# Shaping a minibinder against shikimate kinase

Shikimate kinase is a bacterial enzyme in the pathway that supplies aromatic amino acids. The site considered here runs along its C-terminal helical region and onto neighboring strands and loops.

Target sequence: MGRRNIYLAGFMGTGKSTVGRELARVMGRKFVDLDLELEFRLGMPIPRIFEEHGEAWFREQERQLAMEIVQTANRVVATGGGTIMDPEVFTAFQTTGLLVCLYTRREDLIQRLERSDRRPLLRGGDIPAKVDRILAERTAVFERIKIRIETTELTPMETARKIADLLNTRQRILDRLQEQYIDLS

Starting binder, 63 residues: MFDFLKEDLDDAFREFLSYLHKNFGGNPDSPEFYDPLLVFSQAYSDDELEKIEKQMQKEIKKQ

Structure prediction before any mutation:
């Protein structure tokens, strides 16, 4: 029996890759970062993929990799911020594994992004405006995910532990439901 | 996907059981029966799942 994949979704700055590595270690699962896997397979960084092939081509490669990943099991998968915006990918992740959304409050998300060495040089309100635009574009899709972890004041390890605890609790509830099904049949 | 709305929990419970019976034949250890409860449960929060579990126990008691 294979265990289903756990897919981590969320905005940039929520720590999907760092949390995902910790979660995989805590749960004894393999870790996959979809953005790194794309870069490895395509032989170049994602910004260069956008420059040379365009966003639409990149999203098709992203969709194809996602559709390969759903055929695997027992992994924690850190997704790109735009990966689940494709409805086919969203459905495939939700029907083959557990989709977990990492959430950070807007103000703290902005603070995290502004604290990067590269972000202070771009102040001027560009970062808040970019965050608000991305939130406006993506929030409705992320809000469809019912397994949500608020990360604002958590370290990556604390976040990973909270996810593992939540999933273990959910598994115990589902084990009881499955036992009840056997009793009723 | 099944909808486990609060006002529809008895109907959703029966529909879910029917789905499991049709698709998995009552043998949860078979490779063809990967944790479908886990997958379909994603439509619900932990609180909603606890309510469904309690309603299911009440139904068992009535048998």
């Amino acid at each position: 029996m294979g265990r289903r994949n756990i897919y981590l979704a969320g905005f940039m700055g929520t720590g999907k890759s760092t949390v995902g590595r910790e979660l995989a270690r805590v749960m004894g699962r393999k870790f996959v970062d979809l953005d790194l896997e794309l870069e490895f397979r395509l032989g170049m960084p994602i910004p260069r993929i956008f420059e040379e092939h365009g966003e639409a081509w990149f999203r098709e490669q992203e969709r194809q990799l996602a559709m390969e990943i759903v055929q695997t099991a027992n992994r924690v998968v850190a997704t790109g911020g735009g990966t689940i915006m494709d409805p086919e990918v969203f459905t495939a992740f939700q029907t083959t594994g557990l989709l977990v959304c990492l959430y950070t409050r807007r103000e703290d998300l902005i603070q995290r992004l502004e604290r990067s060495d590269r972000r202070p040089l771009l102040r001027g309100g560009d970062i808040p405006a970019k965050v608000d635009r991305i939130l406006a574009e993506r929030t409705a899709v992320f809000e469809r995910i019912k397994i949500r972890i608020e990360t604002t004041e958590l370290t990556p390890m604390e976040t990973a532990r909270k996810i593992a605890d939540l999933l273990n609790t959910r598994q115990r509830i589902l084990d009881r439901l499955q036992e009840q099904y056997i009793d009723l049949s | 996907m099944f909808d486990f709305l609060k006002e529809d929990l008895d109907d959703a419970f029966r529909e879910f059981l029917s789905y499991l019976h049709k698709n998995f034949g009552g043998n949860p250890d078979s490779p063809e029966f990967y944790d479908p409860l886990l997958v379909f449960s994603q439509a619900y929060s932990d609180d909603e799942l606890e309510k469904i579990e309690k309603q299911m126990q009440k139904e068992i008691k009535k048998q």

Nothing here is measured: the structures and all effects on binding come from computation. Each step alters the binder and is compared with the baseline, the best design up to that point.

## The third helix and the target's arginines

Step 1 changes glutamate 53 to proline, which is predicted to diminish binding. Glu53, in the binder's third helix, forms a salt bridge with target Arg176, hydrogen-bonds to Gln180 and lies against Leu177. The variant has no reliable docked position. Proline cannot make those polar bonds and probably distorts the helix too.

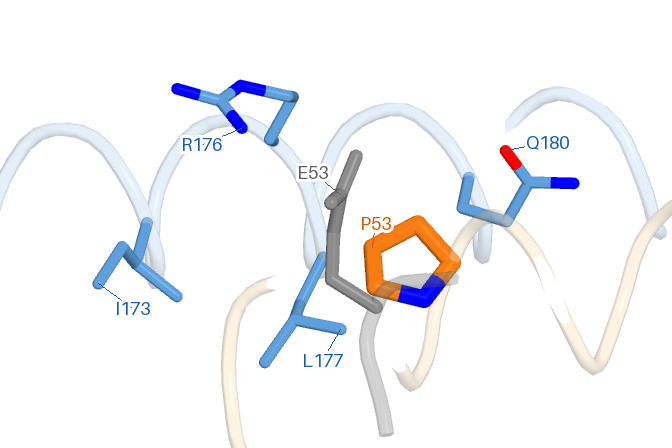
Glutamate 53 to proline beside target Arg176, Leu177 and Gln180, with the old side chain gray, the new one orange and target residues blue. These views use one predicted model apiece and draw its polar contacts as dashes; only those that persist from model to model count as bonds in the text.

Step 2, aspartate 46 to asparagine, is predicted to boost binding and becomes the baseline. At the start of the third helix, a salt bridge with target Arg170 gives way to hydrogen bonds with Arg170 and the Leu166 backbone, plus packing against both. The likely advantage is that an amide can donate hydrogen bonds as well as accept them.

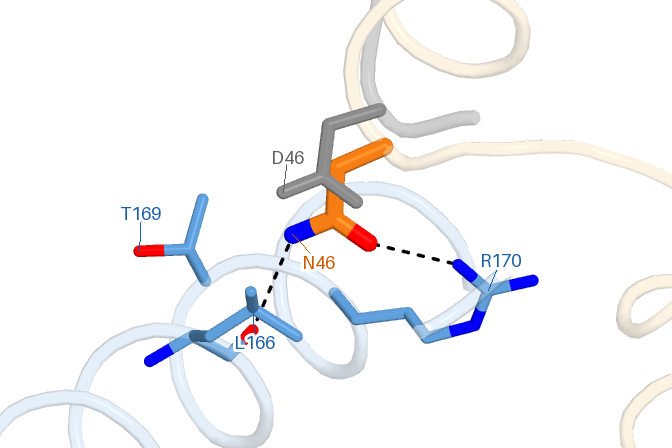
Aspartate 46 to asparagine, with target Leu166, Thr169 and Arg170.

## Side chains that may support the fit

Step 3 changes phenylalanine 33 to asparagine, and predicted affinity is lower. Neither side chain at this second-helix position touches the target consistently. Yet the binder shifts, separating its Leu37 from target Gln178 and its Val39 from Thr95. The ring may support the binder's own fold.

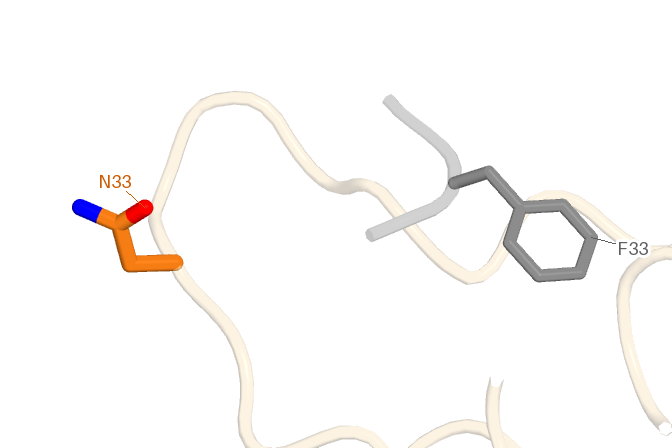
Phenylalanine 33 to asparagine, with the old binder laid onto the new pose and no target residue close enough to draw.

In step 4, leucine 49 to alanine gives a poorer predicted binder. Alanine still meets target Arg170 from the third helix, but the binder moves and its Ser41 loses a backbone hydrogen bond to that arginine. Leucine's bulk probably helps seat the helices.

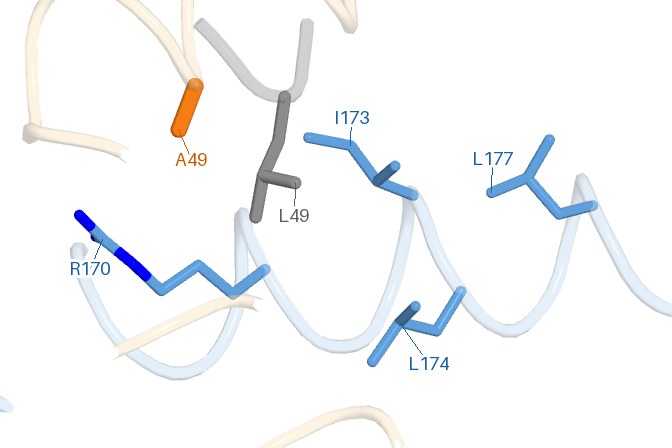
Leucine 49 to alanine, with target Arg170, Ile173, Leu174 and Leu177.

## The second helix and the loop that follows

Step 5, serine 45 to glutamate, is predicted to be very harmful. This loop serine only grazes target Lys146 and Arg170. Although a negative charge might seem to suit them, the variant finds no dependable placement. The turn may need a small residue.

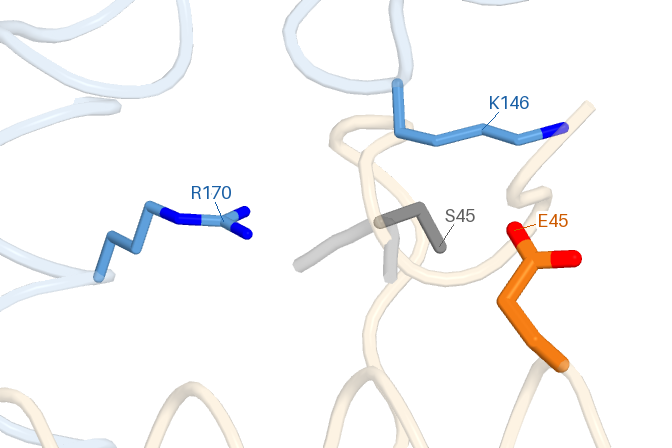
Serine 45 to glutamate, laid onto the earlier pose beside target Lys146 and Arg170.

Step 6, leucine 38 to phenylalanine, is predicted to be harmless but no improvement. The ring keeps leucine's contacts with target Arg4 and Leu98 and extends to Thr95, Thr96 and Gly97. Meanwhile, binder Gln42 loses hydrogen bonds to the Gln94 and Gly97 backbone, which may cancel the gain. Leucine stays.

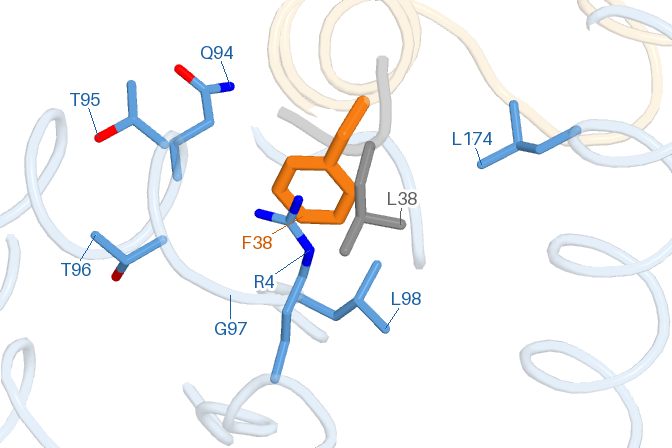
Leucine 38 to phenylalanine, with target Arg4, Gln94 through Leu98, and Leu174.

Step 7 pairs serine 18 to methionine with alanine 43 to glutamate, leaving predicted affinity about the same. In the first helix, position 18 loses a faint contact with target Tyr181. Glu43, like alanine, only brushes target Lys146 and forms no salt bridge. Both positions appear peripheral, and neither change is kept.

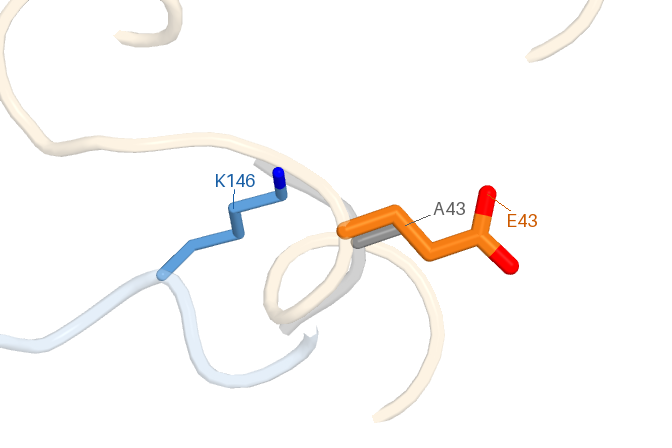
Alanine 43 to glutamate, beside target Lys146.

Step 8 combines glutamine 42 to asparagine with serine 45 to isoleucine, and is predicted to diminish binding sharply. Gln42 hydrogen-bonds to the target backbone at Gln94, Gly97 and Leu99, whereas the variant has no credible docking. Asparagine may fall short, or isoleucine may strain the loop; the pair cannot tell us which.

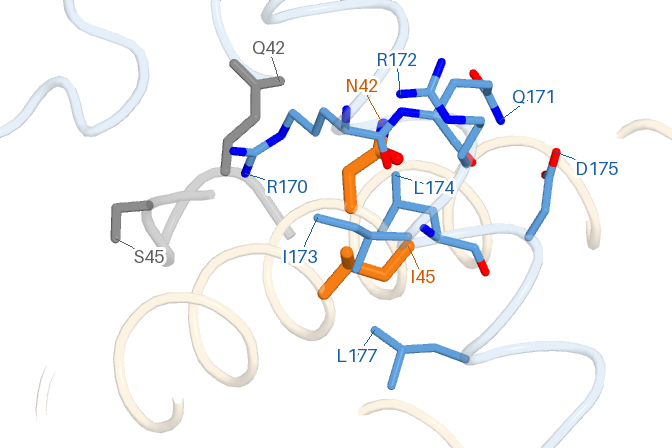
Glutamine 42 to asparagine and serine 45 to isoleucine, laid onto the earlier pose, with target Arg170 through Asp175 and Leu177.

Step 9 changes tyrosine 34 to lysine, with little effect on predicted binding. Neither side chain makes a lasting target contact, which may explain the tolerance, although binder Leu37 parts from target Gln178. Tyrosine is retained.

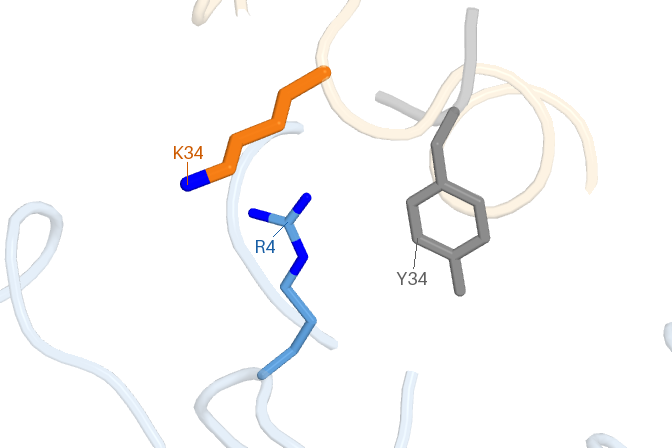
Tyrosine 34 to lysine near target Arg4, with the old binder laid onto the new pose.

## Along the target's C-terminal helix

Step 10, asparagine 46 to phenylalanine, is predicted to be harmful. The ring rests against target Leu166 and Thr169 but cannot reproduce the hydrogen bonds to Arg170 and the Leu166 backbone. Together with step 2, this suggests a preference for a neutral polar group.

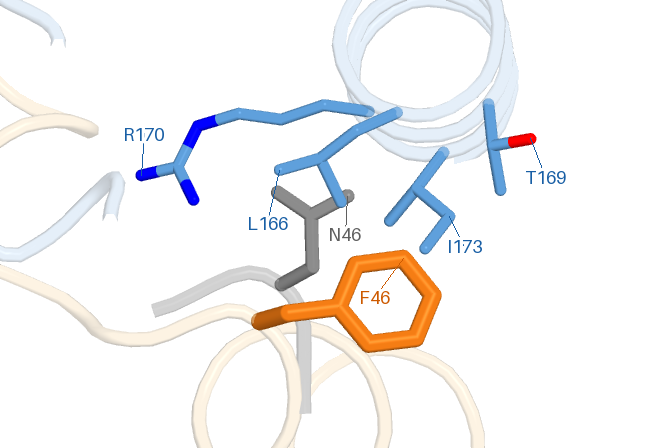
Asparagine 46 to phenylalanine, with target Leu166, Thr169, Arg170 and Ile173.

With glutamate 53 to serine, step 11 yields a better predicted binder and a new baseline. The salt bridge to target Arg176 disappears, but serine keeps contact with Leu177 and hydrogen-bonds to Gln180, including through the backbone. Binder Pro28 and Phe33 also gain contact with target Tyr181. A short side chain may let the helices approach more closely without the distortion expected of proline.

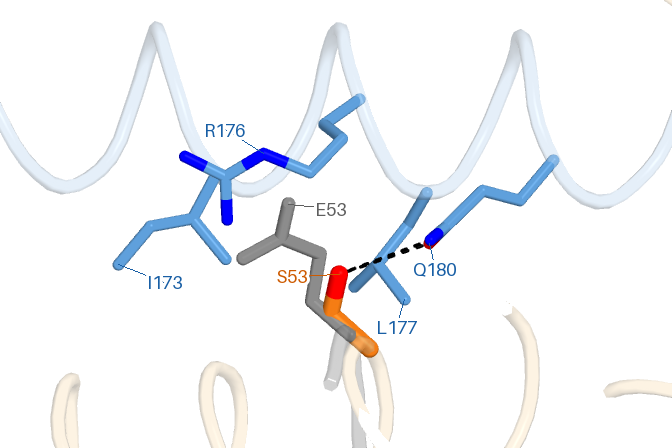
Glutamate 53 to serine, with target Ile173, Arg176, Leu177 and Gln180.

Step 12 joins serine 45 to glutamine with isoleucine 60 to valine, and predicted affinity is much lower. Ile60 lies against target Gln180, Asp183 and Leu184 in the baseline; the variant has no trustworthy arrangement. Step 5 makes the loop change the likelier cause, though shortening Ile60 could contribute.

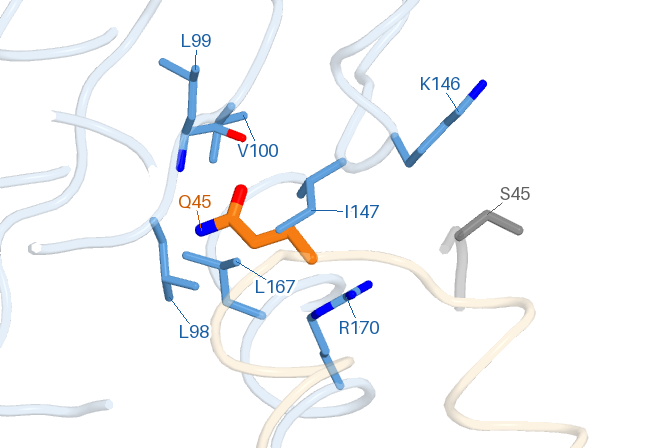
Serine 45 to glutamine, laid onto the earlier pose, with target Leu98, Lys146, Ile147 and Arg170 among the residues drawn.

Step 13 makes two changes, proline 28 to methionine and methionine 56 to alanine, which together are predicted to be roughly neutral. Loop position 28 loses target Gln178, Tyr181 and Ile182, while position 56 keeps Gln180 but loses Tyr181 and Leu184. New packing by binder Phe13, Phe16 and Leu20 may compensate. The baseline is unchanged.

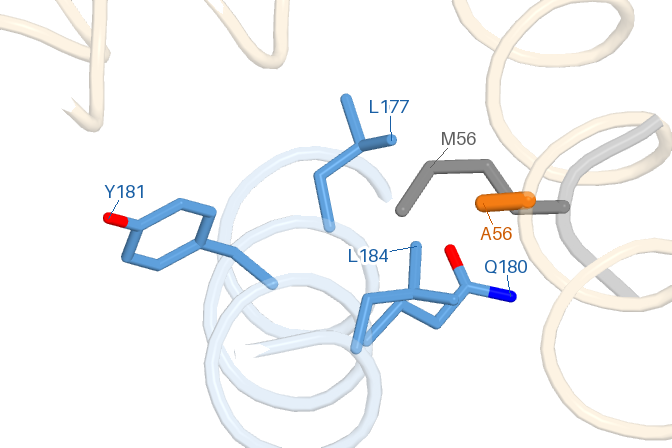
Methionine 56 to alanine, with target Leu177, Gln180, Tyr181 and Leu184.

## The surface around target Leu98 and Lys146

Step 14, glutamine 42 to methionine with lysine 62 to alanine, is predicted to be helpful, and both changes enter the baseline. Met42 gives up glutamine's hydrogen bonds to the target backbone and nestles among Leu98, Ile147, Leu167 and Arg170, a largely nonpolar setting suited to its flexible chain. Position 62 has no consistent target contact before or after. Methionine is thus the more plausible source of the gain, but it is never tested alone.

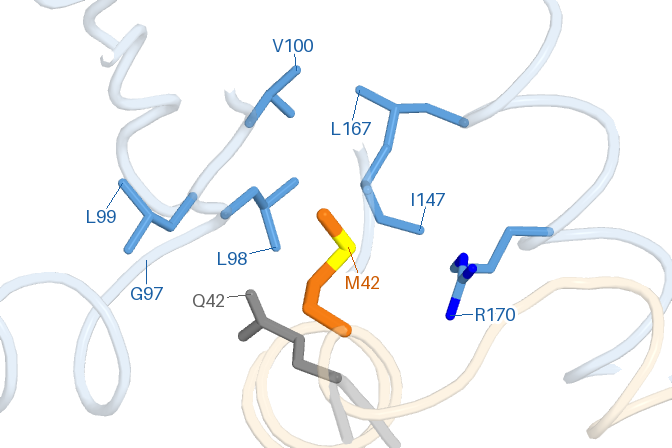
Glutamine 42 to methionine, with target Leu98, Ile147, Leu167 and Arg170 among the residues drawn.

Step 15 combines leucine 38 to phenylalanine with tyrosine 44 to phenylalanine, and is predicted to diminish binding. Leu38 now touches target Leu98, Arg170 and Leu174; the ring keeps Leu98 but trades the others for Arg4 and Gly97. Loop position 44 retains its backbone hydrogen bond to target Arg170. Lost packing on Leu174 may matter, though the missing hydroxyl cannot be excluded.

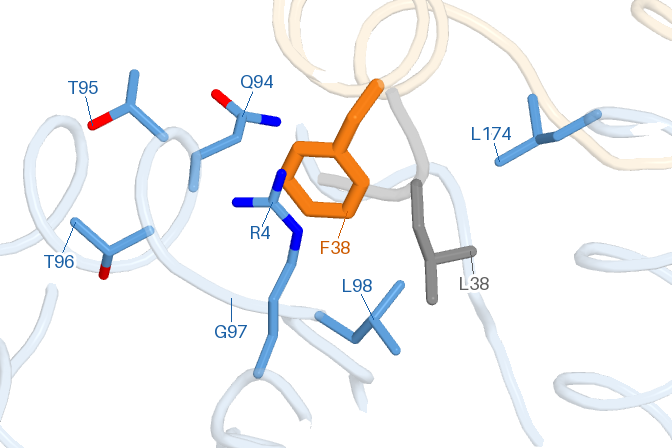
Leucine 38 to phenylalanine, with target Arg4, Gly97, Leu98 and Leu174 among the residues drawn.

In step 16, leucine 38 to phenylalanine with serine 45 to threonine gives lower predicted affinity. Thr45 settles against target Lys146, while Phe38 again leaves Arg170 and Leu174, and binder Phe13 loses Leu174 and Leu177. The ring tolerated in step 6 may fit less well on this baseline, but threonine could share the responsibility.

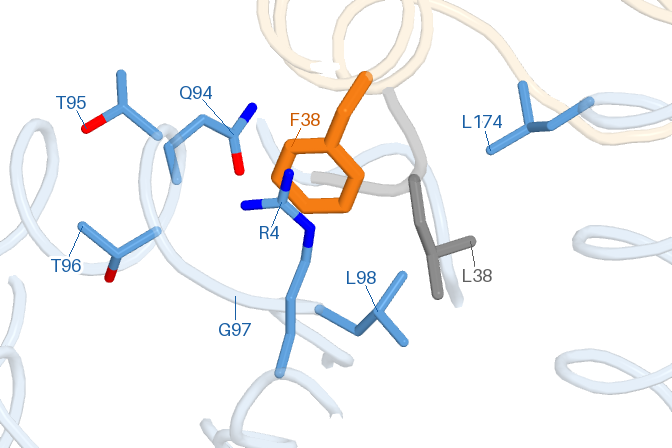
Leucine 38 to phenylalanine, with target Arg4, Thr96, Gly97 and Leu98 among the residues drawn.

Step 17, alanine 43 to histidine, is predicted to be harmful. Histidine only skims target Gln94 and Lys146, while binder Leu38 loses Leu98 and Phe13 loses Leu174. Since glutamate was tolerated in step 7, size alone is a weak explanation, and the local contacts leave the cause unclear.

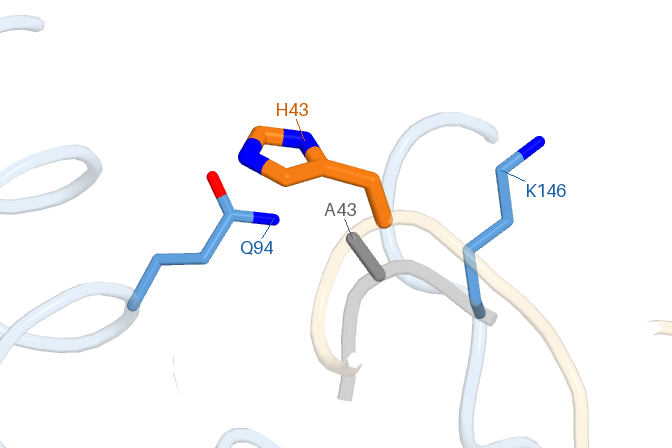
Alanine 43 to histidine, with target Gln94 and Lys146.

Step 18 pairs alanine 43 to histidine with tyrosine 44 to phenylalanine, producing a poorer predicted binder. His43 again sits at the fringe, and position 44 keeps its backbone bond to target Arg170. Histidine alone is already unfavorable, so the effect of removing the hydroxyl remains unresolved.

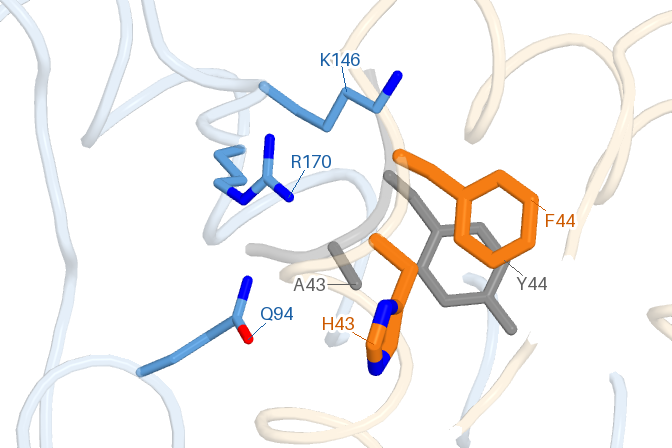
Alanine 43 to histidine and tyrosine 44 to phenylalanine, with target Gln94, Lys146 and Arg170.

## The interface as a whole

The best design is that of step 14, a far better predicted binder than the start, with a confidently modelled interface. It carries glutamine 42 to methionine, aspartate 46 to asparagine, glutamate 53 to serine and lysine 62 to alanine.

Final sequence: MFDFLKEDLDDAFREFLSYLHKNFGGNPDSPEFYDPLLVFSMAYSNDELEKISKQMQKEIKAQ

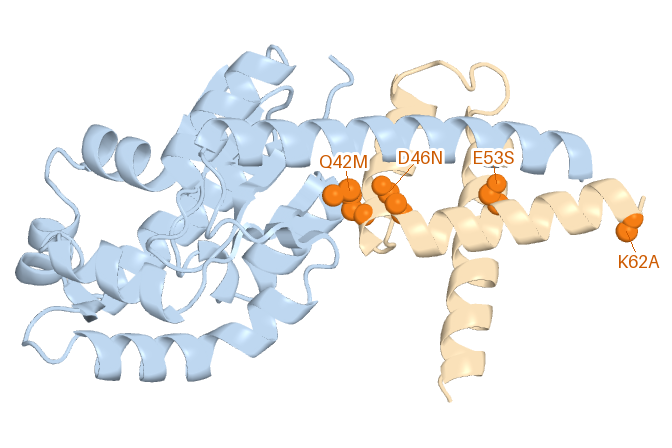
The final complex, with the target pale blue, the binder pale orange and side chains that differ from the start as orange spheres.

The predictions favor nonpolar packing around target Leu98, Leu174 and Leu177, supplied by binder Phe13, Leu38, Met42 and Leu49, with Ile60 farther along against Leu184. They also favor neutral hydrogen-bonding groups over the original acids at two positions: an amide at binder 46 for target Arg170, and a small hydroxyl at binder 53 for Arg176 and Gln180. Binder Ser41 and the Tyr44 backbone complete the bonding around Arg170.

Serine is best kept at binder position 45, where every replacement, alone or paired, lowers predicted affinity, and so is the bulk of Phe33 and Leu49. The predictions argue against proline at 53, phenylalanine at 46, histidine at 43 and, more tentatively, phenylalanine at 38 alongside Met42.